# Designing a nanobody against a tick ADF-H domain-containing protein

The target is an ADF-H domain-containing protein from Ixodidae: MSSGVTVSNEAKTVYEEVKKDKKYRYIIYHIKDERVIDVETTAERSATYADFLEQLQNYKNECRYCVFDFPCLHPR

The starting nanobody, numbered sequentially like the target: QVQLQESGGGLVQAGGSLRLSCAASRSLSGLADANWYRQPPGMQRELVATIMGDGGTDYADSVKGRFTISRDRARNTVYLQMNSLKPEDTGVYYCNAIILDEPLDLFVIYWGQGTQVTVSS

Predicted structure:
Amino acid sequence: MSSGVTVSNEAKTVYEEVKKDKKYRYIIYHIKDERVIDVETTAERSATYADFLEQLQNYKNECRYCVFDFPCLHPR
Amino acid sequence: QVQLQESGGGLVQAGGSLRLSCAASRSLSGLADANWYRQPPGMQRELVATIMGDGGTDYADSVKGRFTISRDRARNTVYLQMNSLKPEDTGVYYCNAIILDEPLDLFVIYWGQGTQVTVSS
């Protein structure tokens, strides 16, 4: 039993698809039912950091979690 | 769990200057990026400036040479210095921060509430 927030199986899978399998450039997650981190949006490897920052405007006034794999000249 | 509050907006004549502040409720350790966006009247929000955790900066073409983003680590505050203001710079300015949550190995994205900037001719 988690003390707060758990991570869904899909969220774990796509995390690896960013970090290890290099399938996606980034993932944006939301918290479902205040308890589960789950996938909201994925982006292909062609997405740039500028594309990511532009996507963030869609979540104004709302907290989100994300994971990303961008070239080292931006987030490290 | 982090709250961002913008301030420093107001009414200013074209050619004037303003400095916006984005104060964080706690330390911005683990910051990947802090960003300023603006929303002109009747238009979509657009990215204006970025400061990265390592201090690198980037700007929209429309503001290069006029706007400077900076950070004061001691005050947990991000600034946007806006010089040579034009009427087209009018809008609500929002800050956002992308911060690593170490236990989850995920980034969390926070937004401020916005501050109005009005540039009159």

All structures and binding outcomes here come from a model, not from measurement.

## 1. Asn35Asp and Leu104Arg

How does the starting binder, our first baseline, respond to new charges in CDR1 and CDR3?

Prediction: The mutant scores below the baseline. Asn35 grazed target Leu53, and Leu104 packed against target Tyr65. Charges may suit these greasy neighbours poorly, but no reliable pose emerges to show which matters.

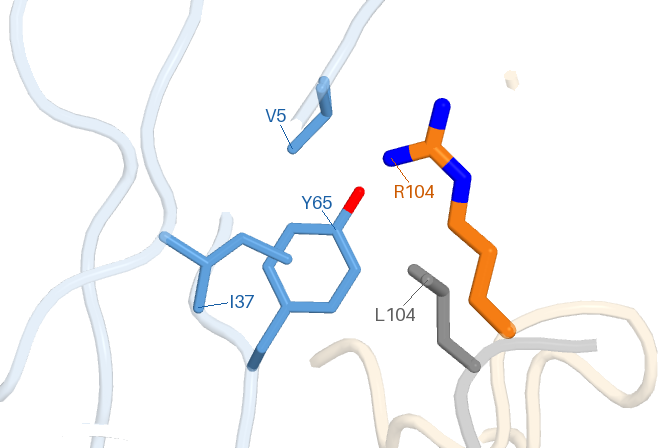
Leu104Arg overlaid on the earlier pose, with the old side chain gray, the new one orange, and target Val5, Ile37 and Tyr65 blue. The close-ups each come from a single predicted structure, whose polar contacts are dashed; a bond that most other predictions lack is treated as absent in the text.

## 2. Asp54Trp, Leu104Trp and Ile109Val

What about tryptophans in CDR2 and CDR3, plus a shorter side chain at 109?

Prediction: Binding is predicted to weaken. Asp54 had no stable contact, Leu104 met target Tyr65, and Ile109 lay against target Leu56 and Cys66. Valine might underfill that space, but the pose is too uncertain to assign blame.

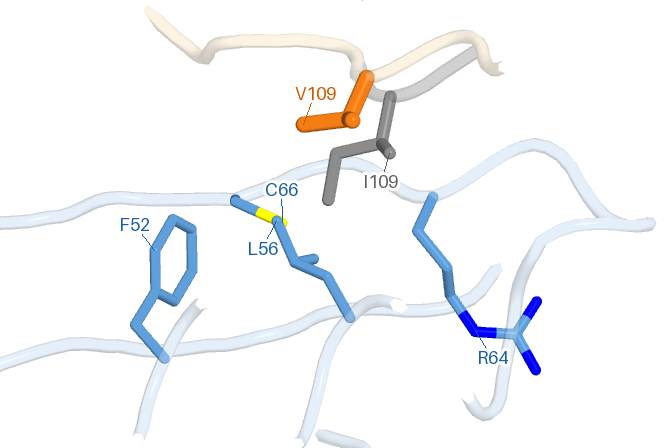
Ile109Val beside target Phe52, Leu56, Arg64 and Cys66.

## 3. Ala32Phe and Gly56Tyr

Do aromatic rings suit these small positions in CDR1 and CDR2?

Prediction: This mutant scores above the baseline and replaces it. Neither original residue held a contact, and Phe32 makes none here. Tyr56 reaches target His74, while binder Met52 gains target Tyr49. The added packing may explain the gain, though neither mutation is tested alone.

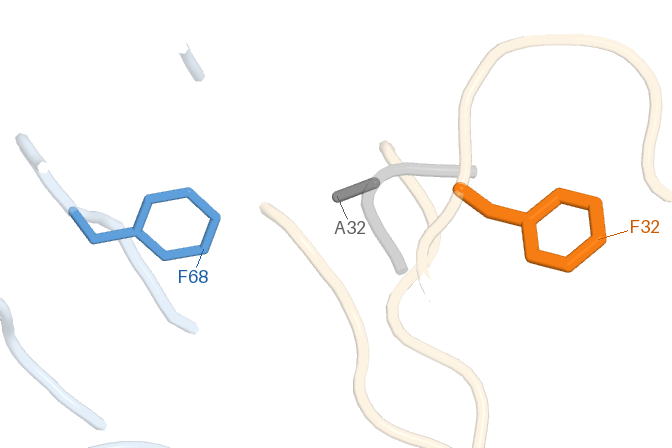
Ala32Phe near target Phe68.

## 4. Phe107Leu and Ile109Asp

What follows from placing leucine and aspartate in CDR3?

Prediction: The score falls far below the baseline, and the model finds no dependable pose. Residues 107 and 109 formed backbone hydrogen bonds with target Cys66 and Arg64, like paired strands. Their side chains covered target Phe68, Leu56 and Cys66, so losing a ring and burying a charge could both be costly.

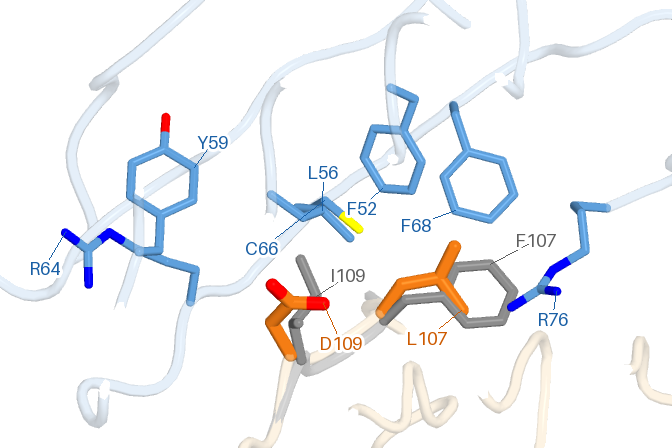
Phe107Leu and Ile109Asp overlaid on the earlier pose, near target Leu56, Arg64, Cys66 and Phe68.

## 5. Phe107Glu

How does a lone glutamate at this CDR3 position fare?

Prediction: It is predicted to weaken binding sharply, leaving the pose unresolved. Phe107 rested on target Phe68. A carboxylate probably cannot replace that ring contact, and shedding its water costs energy.

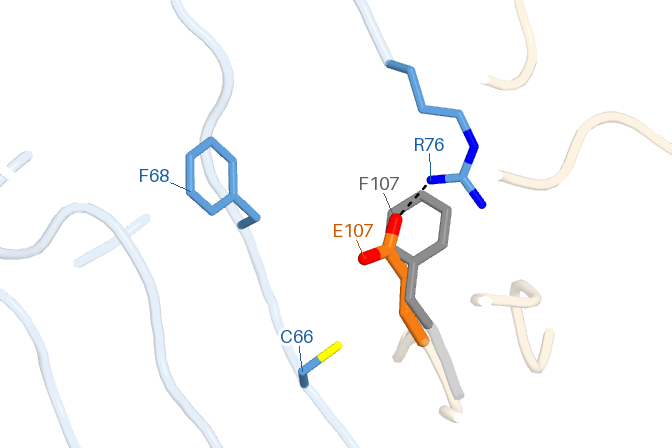
Phe107Glu beside target Cys66, Phe68 and Arg76.

## 6. Met52Phe

What happens when CDR2 trades a flexible side chain for a ring?

Prediction: Predicted binding strengthens, giving a new baseline. Met52 touched target Tyr49 and His74. Phenylalanine keeps both and adds target Leu73, although binder Asn35 loses target Leu53. The rigid ring seems to fit better between the target's helix and loop.

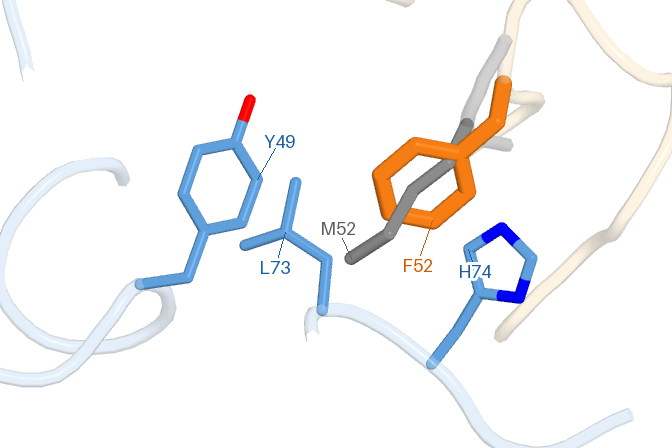
Met52Phe among target Tyr49, Leu73 and His74.

## 7. Thr50Val and Asn96Thr

Do modest swaps in CDR2 and CDR3 matter?

Prediction: The pair scores below the baseline. Val50 only brushes target Leu53, as threonine did. Thr96 loses asparagine's faint contact with target Leu56, while binder Tyr37 gains target Gln57. These small shifts do not clearly explain the decline.

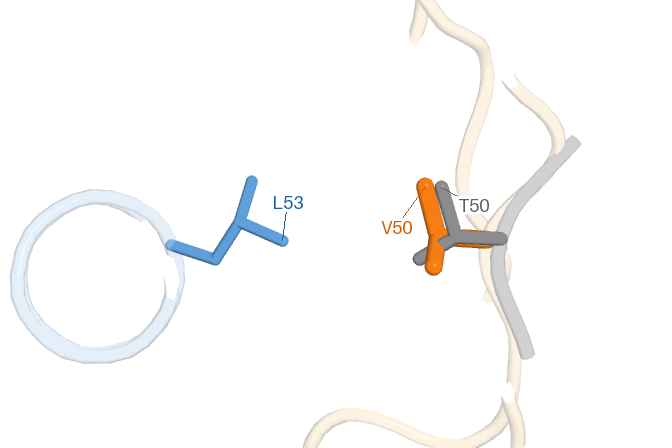
Thr50Val next to target Leu53.

## 8. Asp58Asn and Tyr110Gln

What do amides in CDR2 and at the end of CDR3 bring?

Prediction: Together they score above the baseline and are carried forward. Position 58 stays out of contact, and Gln110 meets target Cys63 as tyrosine did.

The differences lie in the binder's framework. Arg45 is no longer close to the like charge of target Lys60 and hydrogen-bonds to target Asn61. Binder Tyr94 and Tyr37 gain target Asn61 and Gln57, respectively, while Trp111 loses target Tyr59. This resettling may account for the benefit.

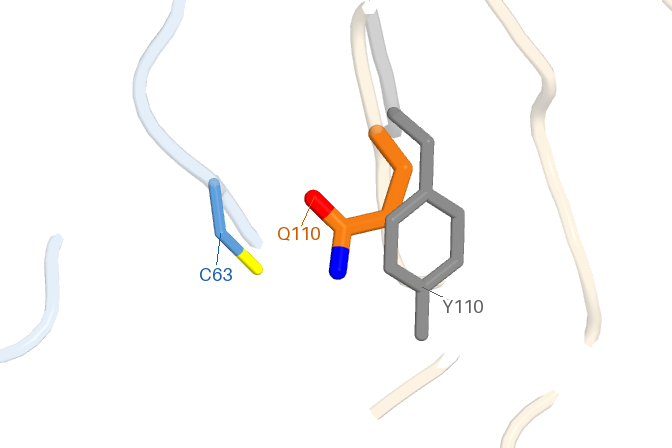
Tyr110Gln beside target Cys63.

## 9. Leu104Arg

What does this CDR3 arginine do by itself?

Prediction: It scores far below the baseline. Leucine's packing on target Tyr65 disappears, and arginine finds no lasting partner. Binder Phe32 and Phe52 also lose target Leu73, and Tyr56 loses target His74, suggesting that Leu104 steadies the wider interface.

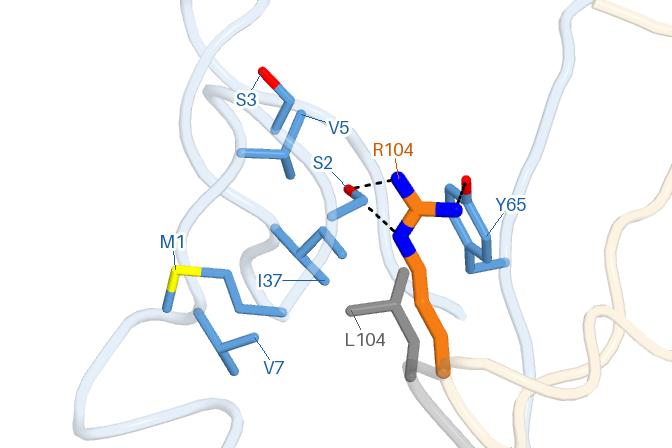
Leu104Arg near target Met1, Val5, Ile37 and Tyr65.

## 10. Leu104Arg and Phe107Tyr

Does the answer change with a nearby tyrosine?

Prediction: Binding is again predicted to weaken relative to the baseline, though less severely. Arg104 leaves target Tyr65 for target Met1 and the backbone of Val5. Tyr107 keeps the backbone bond to target Cys66 and the contact with Phe68, but no longer packs on Cys66. Tyrosine appears to soften arginine's cost.

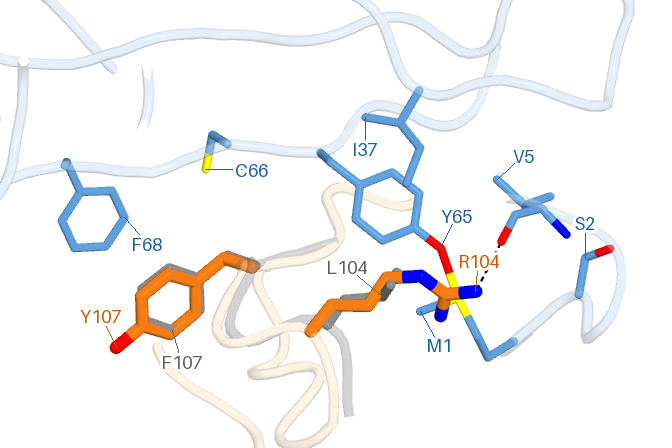
Phe107Tyr and Leu104Arg with target Met1, Val5, Tyr65, Cys66 and Phe68.

## 11. Asp54Trp, Leu104Ala and Val108Met

Suppose CDR2 gains bulk while one CDR3 side chain shrinks and another lengthens?

Prediction: The mutant lands far below the baseline. Trp54 swaps the hydrogen bond Asp54 now makes with target His74 for packing on His74 and Pro75, and binder Phe52 and Tyr56 lose His74. Met108 keeps target Tyr65 and adds Cys63, but Ala104 no longer reaches Tyr65. The new contacts apparently cannot repay the losses.

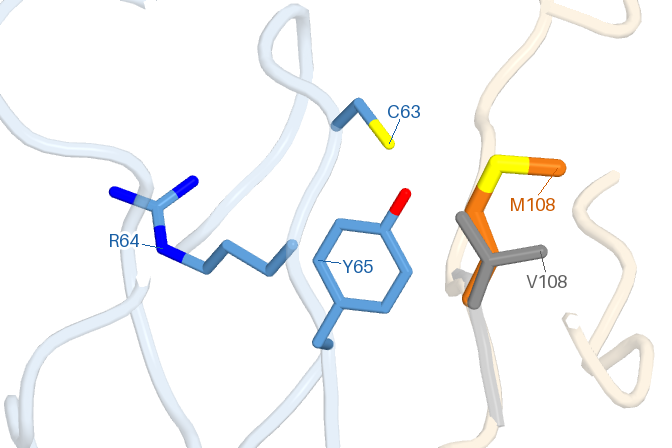
Val108Met along target Cys63, Arg64 and Tyr65.

## 12. Asp54Tyr, Asn96Asp and Ile98Pro

How about tyrosine in CDR2, with an acid and a proline early in CDR3?

Prediction: Predicted binding weakens greatly, and no trustworthy pose remains. Asp54 bonded to target His74, Asn96 skimmed target Leu56, and Ile98 packed on the target's Phe52. Proline could distort the loop, but any of these mutations might contribute.

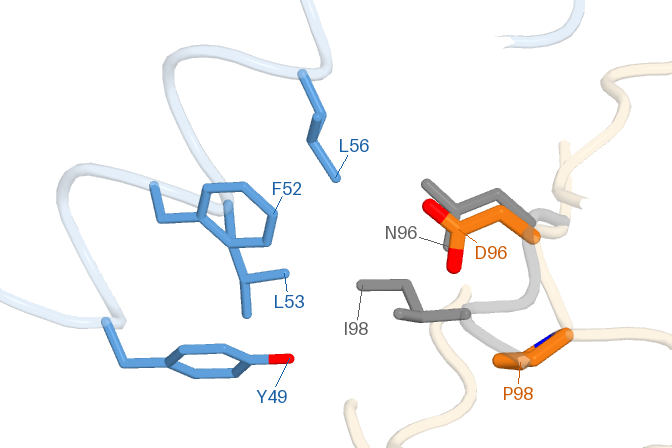
Ile98Pro and Asn96Asp overlaid on the earlier pose, near target Tyr49, Phe52, Leu53 and Leu56.

## 13. Phe32Arg, Thr50Leu and Asp105Tyr

What comes of changing a residue in each CDR?

Prediction: The combination scores far below the baseline. Phe32 has by now settled against target Tyr49, Phe68 and Leu73, and arginine loses Leu73. Leu50 only grazes target Leu53 and Pro75, while binder Leu47 loses Leu53. Tyr105 gives up aspartate's hydrogen bond to target Tyr15. Charge beside a greasy patch and the missing bond are both plausible causes.

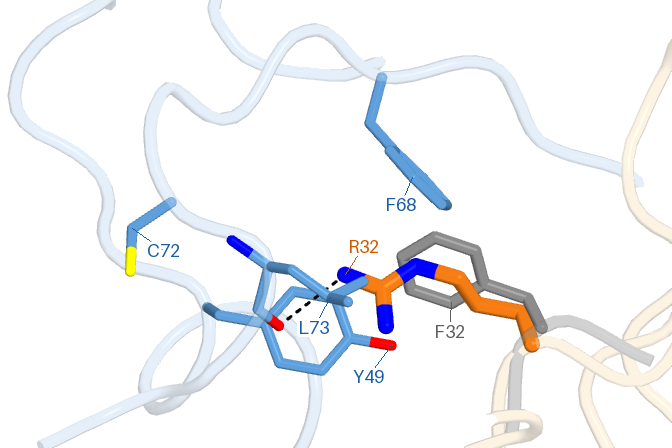
Phe32Arg among target Tyr49, Phe68, Cys72 and Leu73.

## 14. Asp33Ser and Phe107Tyr

What if CDR1 and CDR3 each receive a hydroxyl?

Prediction: The score is about level, so the baseline stays. Ser33 preserves the hydrogen bond to target Tyr49 without aspartate's packing. Tyr107 retains the backbone bond to target Cys66 and the contact with Phe68, dropping its packing on Cys66. The essential interactions seem to survive.

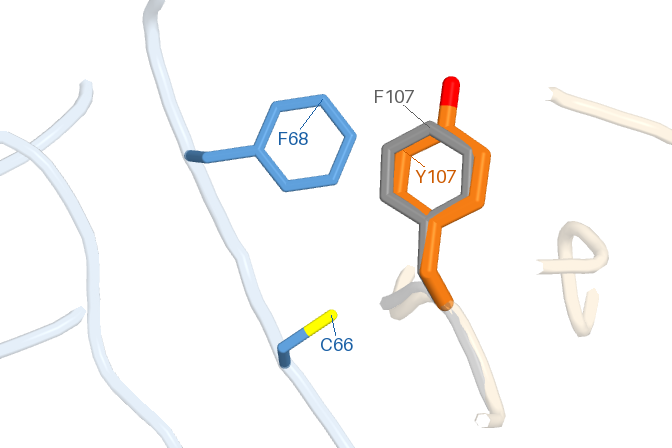
Phe107Tyr beside target Cys66 and Phe68.

## 15. Phe52Trp and Gln110Ser

Does the binder take to a larger CDR2 ring and a smaller CDR3 residue?

Prediction: These mutations are predicted to weaken binding. Trp52 keeps target His74 but loses Tyr49 and Leu73, and Ser110 scarcely reaches target Cys63. Binder Tyr37 and Leu47 lose their hold on target Leu53, and Arg45 returns toward target Lys60. Tryptophan may be too bulky, though serine could share responsibility.

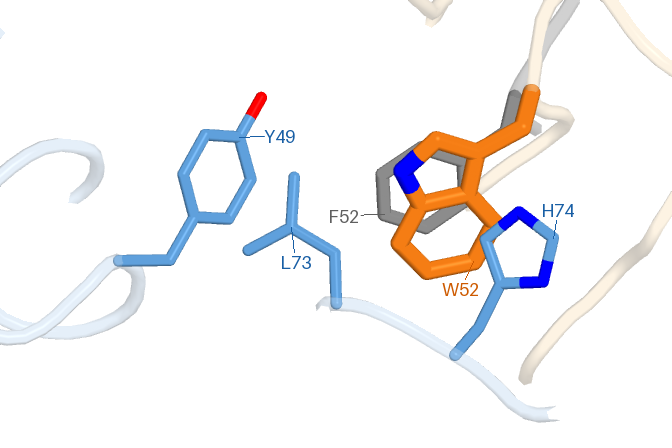
Phe52Trp with target Tyr49, Leu73 and His74.

## 16. Phe32Ala, Asp33Ser and Phe107Tyr

What if the hydroxyl pair is combined with a return to alanine in CDR1?

Prediction: This mutant scores above the baseline and takes its place. Ala32 only skims target Tyr49, Phe68 and Leu73, where phenylalanine packed. Ser33 bonds to and packs on Tyr49, and Tyr107 holds Cys66 and Phe68 as in mutant 14. Binder Asn35 gains target Leu53 and Ile109 gains the target's Phe52, although some contacts go, including binder Leu106 with target Tyr29.

Only Phe32Ala separates this from mutant 14, so alanine helps in this setting, perhaps by letting its neighbours settle closer.

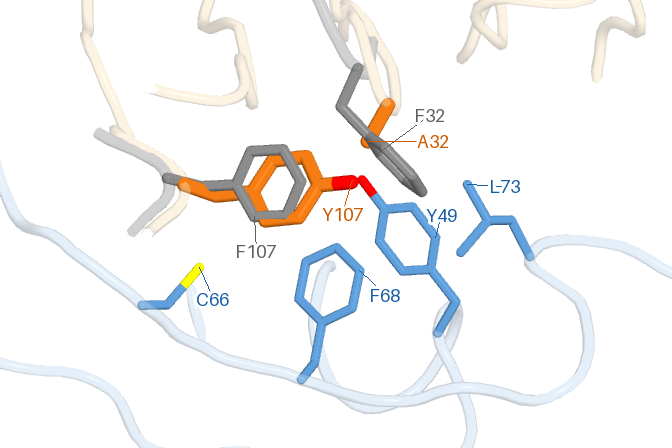
Phe107Tyr and Phe32Ala with target Tyr49, Cys66, Phe68 and Leu73.

## What the target wants

Mutant 16 is the best design, scoring far above the start with a confidently predicted interface. It carries Asp33Ser, Met52Phe, Gly56Tyr, Asp58Asn, Phe107Tyr and Tyr110Gln.

Its sequence: QVQLQESGGGLVQAGGSLRLSCAASRSLSGLASANWYRQPPGMQRELVATIFGDGYTNYADSVKGRFTISRDRARNTVYLQMNSLKPEDTGVYYCNAIILDEPLDLYVIQWGQGTQVTVSS

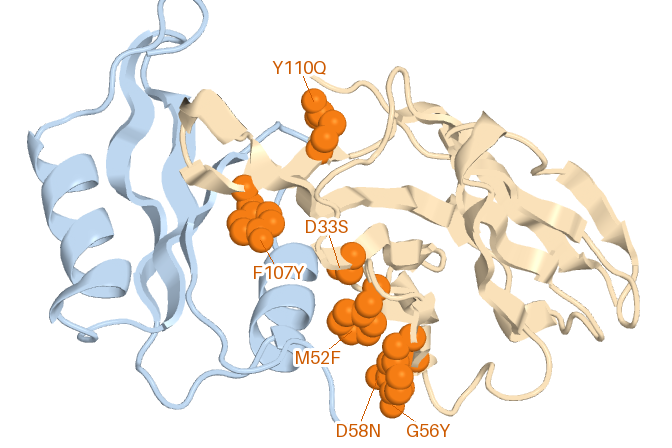
The final complex, with the target pale blue, the binder pale orange, and side chains that differ from the start as orange spheres.

The predictions favor a CDR3 that pairs its backbone with target Arg64 and Cys66. They favor leucine at binder 104 against target Tyr65, phenylalanine or tyrosine at 107 against Phe68, and isoleucine at 109 against the target's Phe52 and Leu56. Binder Asp105 supplies a hydrogen bond to target Tyr15.

Around target Tyr49, Leu73 and His74, the favored binder has phenylalanine at 52, tyrosine at 56, hydrogen-bonding residues at 33 and 54, and a small residue at 32 alongside Ser33 and Tyr107. Its framework residues Tyr37, Arg45, Leu47 and Trp111 cover the target from Leu53 to Asn61.

The clearest things to avoid are arginine at binder 104 and glutamate at 107, each predicted to weaken binding sharply by itself. Tryptophan at 52, aromatics at 54 or 105, proline at 98 and aspartate at 109 also look unfavorable, but appear only alongside other mutations.